# Side-chain requirements for an antibody against a YlxR family protein

A surface that mixes charged side chains with cysteines and an exposed aromatic ring poses a difficult chemical problem: a binder must cover the nonpolar groups while replacing the water it strips from their polar neighbours. The YlxR family protein from Eubacteriales presents such a site, addressed here by an antibody Fv. Every structure and binding outcome below is a computed prediction, with no measurement behind it.

Target sequence: MIYLEMTKNKTFERKCVACRSFHNKYEMLRLAKTEEGVFIDKDQKIQGRGSYVCNNEECINHAIEKNLFKKSLKCNIDNETLEELRNVKKE

Starting Fv: VH: QVQLQQSGPRLVRPSQTLSLTCAISGDSISEFANFWSWIRQSPSRGLEWLGRTYSVSGWHNDYAVSVKSRITVNPDTSRNQFTLQLNSVTPEDTALYYCARLTKGKEGFGIWGQGTLVTVSS VL: QSALTQPASVSGSPGQSITISCTGTSSDLEDSDDVSWYQQHPDKAPKVLLYEVSKRASGVSSRFSGSKSGNTASLTISGLQAEDQADYHCSSVTSNNEYVFGGGTKLTVL

Structure prediction before any mutation:
Amino acid sequence: MIYLEMTKNKTFERKCVACRSFHNKYEMLRLAKTEEGVFIDKDQKIQGRGSYVCNNEECINHAIEKNLFKKSLKCNIDNETLEELRNVKKE
Amino acid sequence: QVQLQQSGPRLVRPSQTLSLTCAISGDSISEFANFWSWIRQSPSRGLEWLGRTYSVSGWHNDYAVSVKSRITVNPDTSRNQFTLQLNSVTPEDTALYYCARLTKGKEGFGIWGQGTLVTVSS
Amino acid sequence: QSALTQPASVSGSPGQSITISCTGTSSDLEDSDDVSWYQQHPDKAPKVLLYEVSKRASGVSSRFSGSKSGNTASLTISGLQAEDQADYHCSSVTSNNEYVFGGGTKLTVL
Repeated sequence: MIYLEMTKNKTFERKCVACRSFHNKYEMLRLAKTEEGVFIDKDQKIQGRGSYVCNNEECINHAIEKNLFKKSLKCNIDNETLEELRNVKKE
Repeated sequence: QVQLQQSGPRLVRPSQTLSLTCAISGDSISEFANFWSWIRQSPSRGLEWLGRTYSVSGWHNDYAVSVKSRITVNPDTSRNQFTLQLNSVTPEDTALYYCARLTKGKEGFGIWGQGTLVTVSS
Repeated sequence: QSALTQPASVSGSPGQSITISCTGTSSDLEDSDDVSWYQQHPDKAPKVLLYEVSKRASGVSSRFSGSKSGNTASLTISGLQAEDQADYHCSSVTSNNEYVFGGGTKLTVL
């Protein structure tokens, strides 16, 4: 498992938009851009441009406060989506 | 305003542990996603990043693959400093060692210590 | 051997523009938006010039500019001045959070 993940780092590793460090994407939250808007992609199955943040309070609050998803996804994010993200259960 | 002051011995014998300290002034080691790194420079290898420590919901470390088995970078929050320990050194570890900070919210190394030339020799 | 390849030296006359290349693999450079450039004068620590490919660090002259196309990043210095004579290093970050540097380029101002 760990060795396989290391040999496929590009496939599983994503940079956190807030702390700018790479982590396993399955330990992170994904926002996905769609034709209908930007949504939290809990299962990480939505096709298209995505942006990742570490699932912790410091990274999530920093990303919201600095509008980092707007920069990363190149579109506005509804306040309802940002509020939902702030309330996601942390691990 | 932010300054990094290095200290530690300049001569280390082969097989011993190289230990350096980087004291931070004008900033907090615990600041969100400030990455505190050690980088060395030698004529044969150029600039070589060794590893880092940083605080994001706890302390984390990343190390260069080339030294991962021998390196430890530790924060010391009470003294606002961080250390490098490199075990089992050889003459190939002779280099000018720098500590450095990535600028908060940026990926460049914007603040550097003064450098410490460490010679590994018997 | 450096993960990123730079020419060993470049030269130019005052007032001219010069470009320093930095070439890497897809994983080290093409896929990275975290390319940085550093200037280093003799006996001094490196000083960051650019980060995120093209963003200038605070206090850095607009004479310094950066770009990236495919596996190659470039630093361009316009209006070359005598104090630009120094070593120049590129760097990038891998998905393993490892920073890699080029071998460095010595710029001589003629």

Numbering is sequential along each chain and follows no antibody convention. Binder residues are marked heavy or light, and all others belong to the target. Each step is compared with the baseline, the best design up to that point.

## 1. Light p.Asn97Thr

Light Asn97, in CDR-L3, rests against target Ser21 and Phe22 and hydrogen bonds to the Phe22 backbone. With threonine here, the design ranks far lower. No reliable complex is predicted, possibly because the shorter, branched side chain cannot reach that backbone.

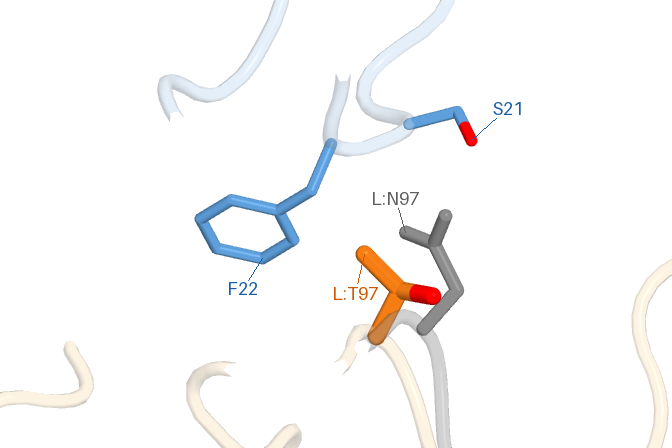
Light p.Asn97Thr overlaid on the baseline pose, with the old side chain gray, the new one orange, and target Ser21 and Phe22 blue. Only one of the repeated predictions is pictured each time, with dashes for its possible hydrogen bonds; the description keeps to bonds found in a majority of the models.

## 2. Light p.Asp33Asn and p.Asn96Ser

Light Asp33 in CDR-L1 forms a salt bridge with target Lys15, whereas light Asn96 in CDR-L3 has no consistent partner. The double mutant is predicted to bind far more weakly, and its placement is uncertain. Neutralizing the aspartate is a plausible cause, although neither mutation is tested alone.

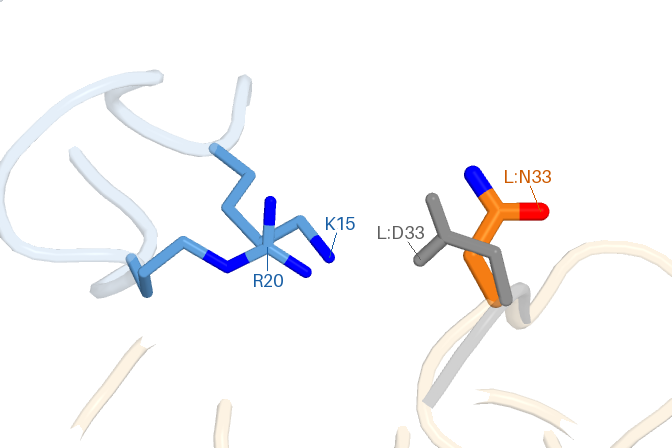
Light p.Asp33Asn overlaid on the baseline pose, with target Lys15 and Arg20.

## 3. Light p.Ser95Arg

Light Ser95 in CDR-L3 lies against target Phe22. The arginine variant ranks higher and becomes the baseline. Its longer side chain keeps that contact, meets Glu13 and hydrogen bonds to Thr11. The added reach apparently outweighs any repulsion from nearby target Arg14.

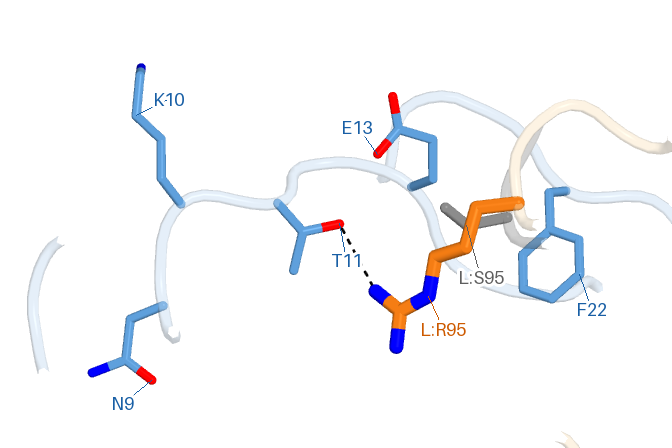
Light p.Ser95Arg with target Thr11, Glu13 and Phe22.

## 4. Heavy p.Glu107Gly

Heavy Glu107 in CDR-H3 makes no persistent contact with the target. Removing its side chain leaves the ranking about the same, and the baseline is retained. Glycine also finds no partner, consistent with a position that contributes little directly.

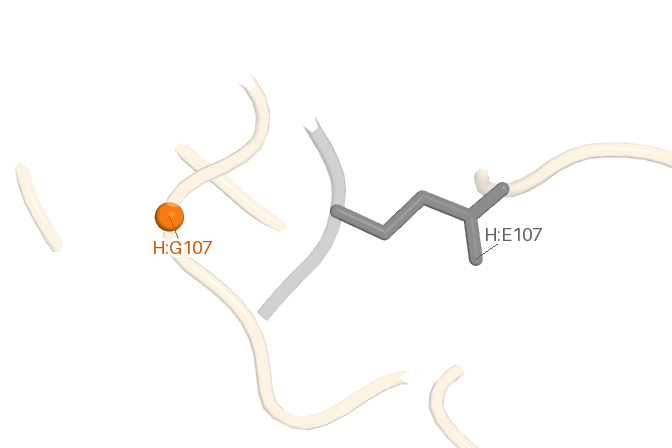
Heavy p.Glu107Gly, with the old binder overlaid on the new pose and no target residue close enough to draw.

## 5. Heavy p.Phe35Gln and p.Gly105Asp

Heavy Phe35 in CDR-H1 grazes target Cys19 and Ser21, and heavy Gly105 in CDR-H3 just reaches Arg20. This variant is predicted to bind more tightly, so both mutations are carried forward. The glutamine remains marginal and the aspartate has no stable partner, but heavy Ser57 gains a hydrogen bond to Glu58 and heavy Lys106 settles against Arg20. The benefit may therefore come through loop positioning, and cannot be assigned to either mutation.

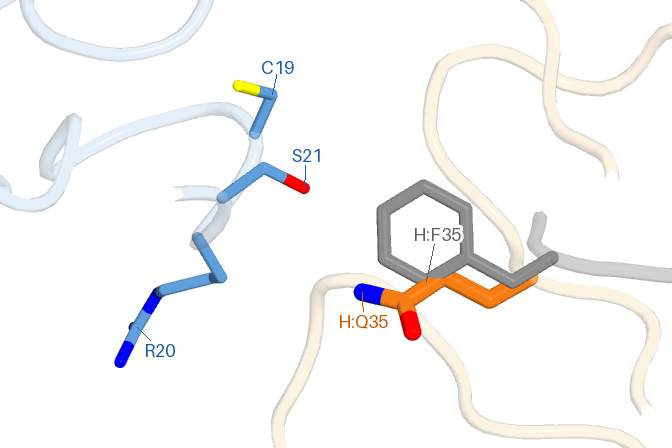
Heavy p.Phe35Gln with target Cys19, Arg20 and Ser21.

## 6. Heavy p.Glu107Gly and light p.Asp31Asn

Neither heavy Glu107 nor light Asp31, in CDR-L1, engages the target consistently. With both acids replaced, the design ranks higher and takes over as the baseline. The glycine skims Arg20 and the asparagine stays unengaged. Elsewhere, heavy Tyr54 gains a hydrogen bond to Ser21, heavy Lys106 trades its packing against Arg20 for a backbone hydrogen bond, and light Arg95 leans against Thr11. Since glycine alone was neutral in step 4, the gain may depend on the light mutation or the altered background.

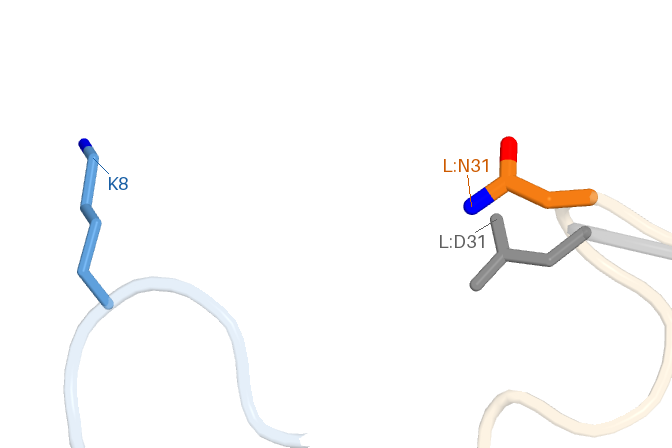
Light p.Asp31Asn with target Lys8.

## 7. Heavy p.Leu102Val and p.Asp105Ser

In the current baseline, both CDR-H3 residues lie at the fringe of target Arg20. The variant ranks lower. Serine keeps a glancing contact and valine has none, while the hydrogen bonds from heavy Tyr54 and heavy Lys106 disappear and light Asn97 withdraws from Ser21. One or both original residues may support the surrounding loops.

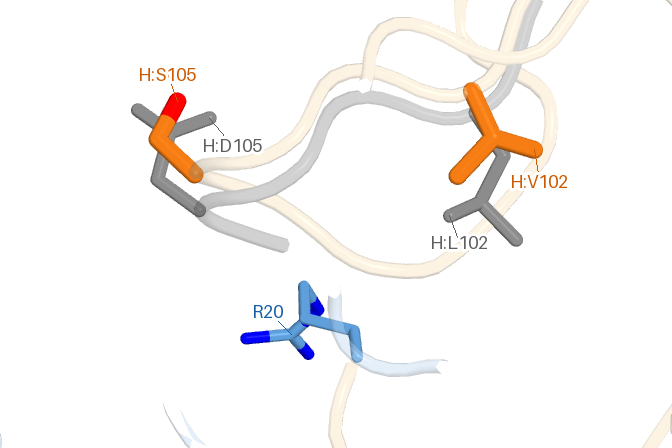
Heavy p.Leu102Val and p.Asp105Ser with target Arg20.

## 8. Heavy p.Tyr54Phe

Heavy Tyr54 in CDR-H2 hydrogen bonds to target Ser21. Without its hydroxyl, predicted binding is essentially unchanged, and the baseline stands. Phenylalanine only brushes Ser21, and light Arg95 loses its packing against Thr11. The hydrogen bond seems to be worth little, perhaps because water can replace it.

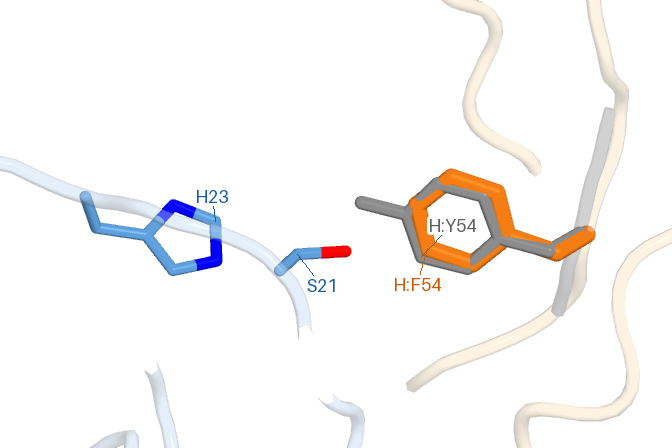
Heavy p.Tyr54Phe with target Ser21 and His23.

## 9. Heavy p.Phe32Val

Heavy Phe32 in CDR-H1 covers Glu58, Cys59 and His62 on a target helix. The valine variant ranks far lower and yields no dependable binding geometry. Although hydrophobic, valine is probably too small to span the surface that the ring covers.

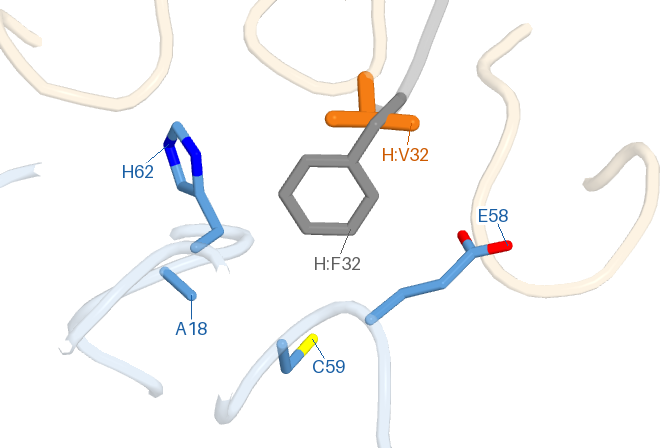
Heavy p.Phe32Val with target Ala18, Glu58, Cys59 and His62.

## 10. Light p.Asn97Leu

Leucine replaces the similarly sized light Asn97, which contacts target Ser21 and bonds to the Phe22 backbone. The mutant is predicted to bind far more weakly. The Fv shifts, placing leucine against Lys8, Lys10, Glu13 and Phe22. Despite some new CDR-H2 packing, heavy Arg52 loses its hydrogen bond to Ser21, and light Arg95 its packing against Thr11 and Phe22. Nonpolar bulk seemingly cannot substitute for the amide.

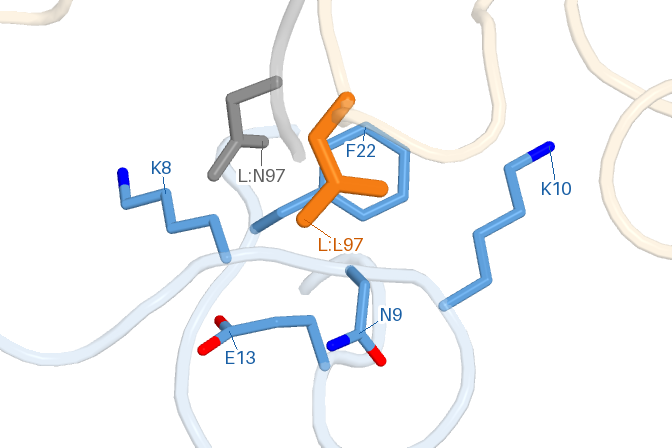
Light p.Asn97Leu, with the old binder overlaid on the new pose beside target Lys8, Lys10, Glu13 and Phe22.

## 11. Heavy p.Tyr54His and light p.Asn97Val

Heavy Tyr54 hydrogen bonds to target Ser21, and light Asn97 to the adjacent Phe22 backbone. This pair ranks far lower, with no well-defined complex. Steps 1 and 10 make the missing asparagine the likelier cause, but a cost from histidine cannot be excluded.

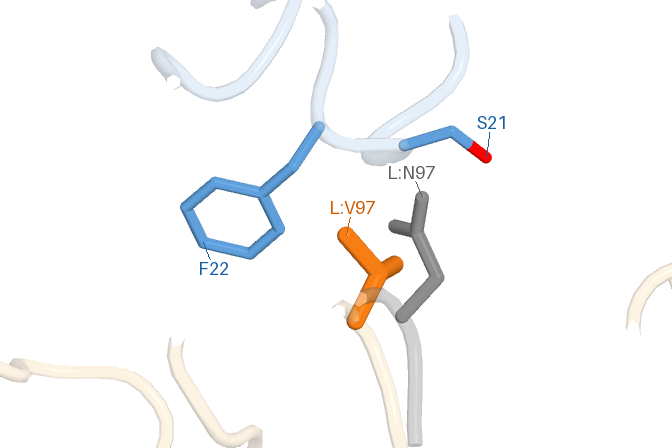
Light p.Asn97Val overlaid on the baseline pose, with target Ser21 and Phe22.

## 12. Heavy p.His60Tyr and p.Thr103Asp

Heavy His60 in CDR-H2 has no regular target partner, and heavy Thr103 in CDR-H3 lightly contacts Arg20. The variant ranks about level with the baseline and is not adopted. Both new residues remain peripheral. A salt bridge appears between heavy Asp105 and target Lys66, perhaps offsetting the loss of the heavy Lys106 bond to Arg20 and of light Arg95 packing against Thr11.

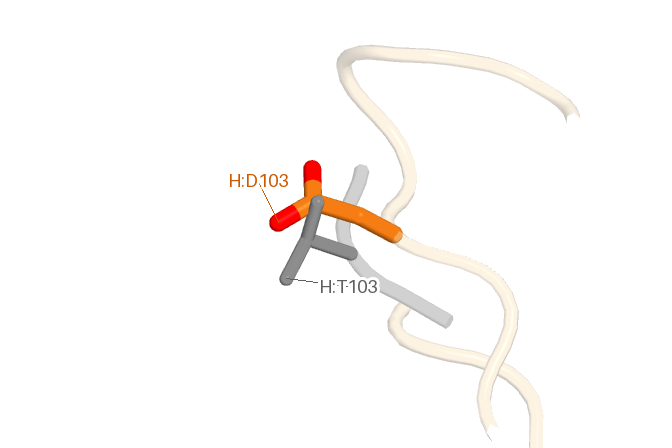
Heavy p.Thr103Asp, with no target residue near enough to show.

## 13. Heavy p.Val56Tyr and light p.Thr94Gln

Heavy Val56 in CDR-H2 sits loosely by target Cys19, Asn56, Glu58 and Cys59, while light Thr94 in CDR-L3 grazes Phe22. The resulting Fv is predicted to bind far more weakly. Tyrosine presses against target Cys54, Asn56 and Cys59, and glutamine stays marginal. Cys19 gains contacts with heavy Gln35 and heavy Lys104 but loses heavy Ala33; heavy Lys104 leaves His62, and the heavy Tyr54 bond breaks. The larger ring may displace its neighbours, though its effect is not isolated.

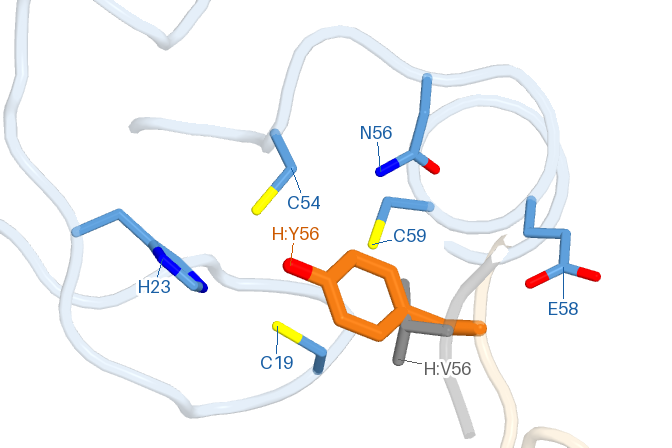
Heavy p.Val56Tyr with target Cys19, Cys54, Asn56 and Cys59.

## 14. Light p.Glu52Tyr and p.Thr94Val

Light Glu52 in CDR-L2 forms a salt bridge with target Arg20, and light Thr94 borders Phe22. With both mutations, the design ranks lower. Tyrosine lies against Arg20 without balancing its charge, and valine has no lasting contact. Light Asn96 now engages Glu13 and Phe22, but light Arg95 loses packing and heavy Lys106 its backbone bond. The missing charge pair is a likely, though unproven, explanation.

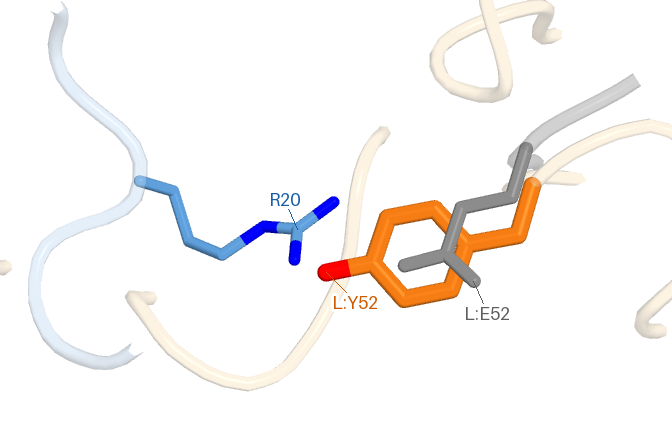
Light p.Glu52Tyr with target Arg20.

## 15. Heavy p.Val56Phe and p.Lys106Leu

Heavy Val56 skirts target Cys19 and Cys59, and heavy Lys106 makes a backbone hydrogen bond with Arg20. The combination ranks far lower and cannot be placed reliably on the target. Together with step 13, this suggests little room for a ring at heavy position 56, although both variants carry a second mutation.

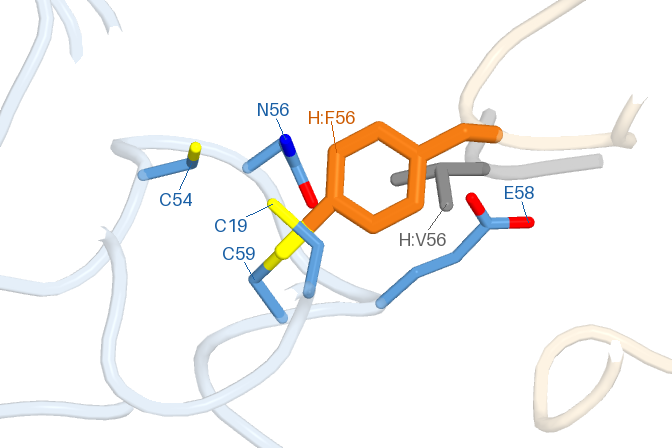
Heavy p.Val56Phe overlaid on the baseline pose, with target Cys19, Cys54, Asn56 and Cys59.

## 16. Heavy p.Phe32His

This step changes the ring that heavy Phe32 lays across target Glu58, Cys59 and His62. With histidine, the Fv is predicted to bind far more weakly, and its orientation is unresolved. Histidine is smaller and more polar, so this result and step 9 suggest that both breadth and hydrophobicity matter.

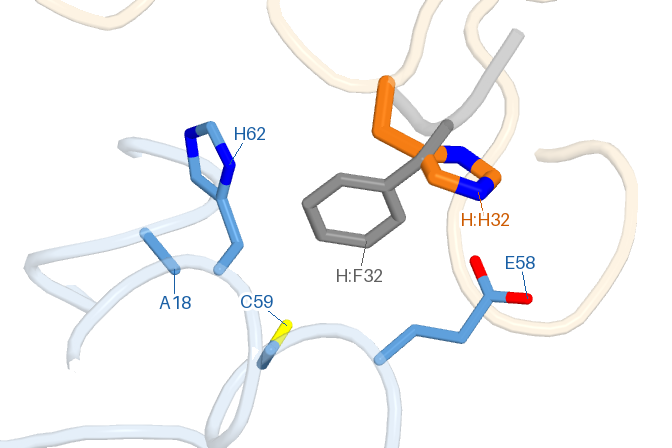
Heavy p.Phe32His with target Ala18, Glu58, Cys59 and His62.

## 17. Heavy p.Ala33Phe and light p.Arg95Tyr

Heavy Ala33 in CDR-H1 abuts target Cys19, while light Arg95 bonds to Thr11 and rests against Phe22. The doubly aromatic variant ranks far lower. Phenylalanine spreads over Ala18, Cys19, Glu58, Cys59 and His62, and tyrosine over Lys8, Asn9, Lys10 and Phe22. However, heavy Phe32 loses His62, and the Thr11 bond, the heavy Tyr54 bond and the heavy Ser57 backbone bond to Glu58 all vanish. Either ring may gain its packing at the expense of better interactions.

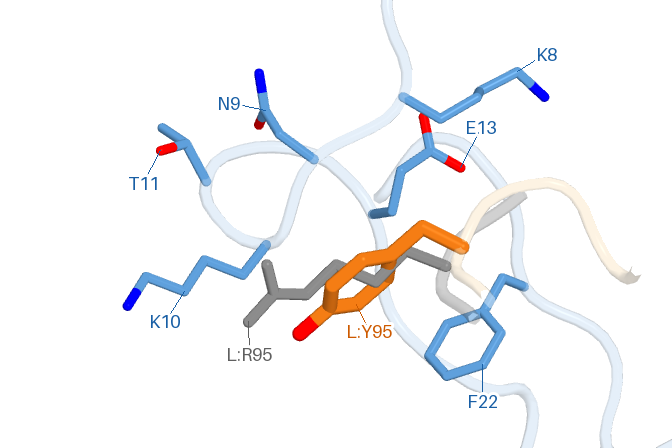
Light p.Arg95Tyr with target Lys8, Asn9, Lys10, Thr11 and Phe22.

## The final design and the preferences of the site

The best design is the baseline from step 6, which ranks far higher than the start and has a confidently predicted interface. It carries heavy p.Phe35Gln, p.Gly105Asp and p.Glu107Gly, together with light p.Asp31Asn and p.Ser95Arg.

Final Fv: VH: QVQLQQSGPRLVRPSQTLSLTCAISGDSISEFANQWSWIRQSPSRGLEWLGRTYSVSGWHNDYAVSVKSRITVNPDTSRNQFTLQLNSVTPEDTALYYCARLTKDKGGFGIWGQGTLVTVSS VL: QSALTQPASVSGSPGQSITISCTGTSSDLENSDDVSWYQQHPDKAPKVLLYEVSKRASGVSSRFSGSKSGNTASLTISGLQAEDQADYHCSSVTRNNEYVFGGGTKLTVL

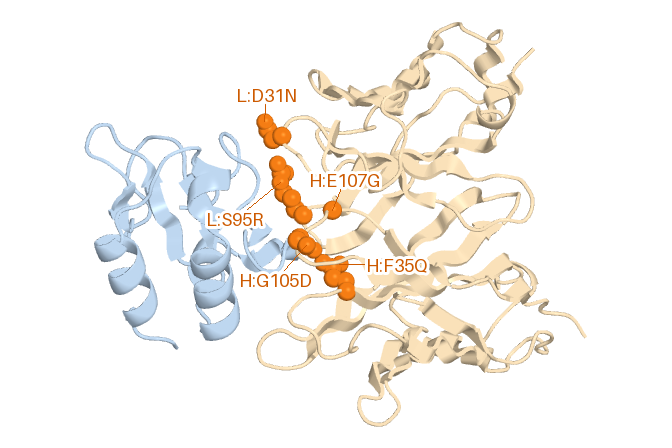
The final complex, with the target pale blue, the binder pale orange and the side chains that differ from the start as orange spheres.

On the heavy chain, the predictions favor a broad, nonpolar ring at position 32, lying across target Glu58, Cys59 and His62. Heavy Ser57 and heavy Lys104 support the same helix, while heavy Arg52 and heavy Lys106 hydrogen bond to Ser21 and Arg20, respectively. The hydroxyl of heavy Tyr54 appears dispensable. Small side chains seem preferable at heavy positions 33 and 56, beside the target cysteines, although that evidence comes from paired mutations.

On the light chain, they favor asparagine at position 97 to bond with the Phe22 backbone, and a long hydrogen-bond donor, arginine, at position 95 to reach Thr11. Light Val93 adds nonpolar contact with Phe22. Acidic side chains suit the basic patch, where light Asp34 pairs with Lys15 and Arg20, and light Glu52 with Arg20.

The predictions disfavor replacing heavy Phe32 or light Asn97 and, less certainly, removing acids that face the basic patch. They also caution against bulky substitutions that add packing while displacing existing hydrogen bonds.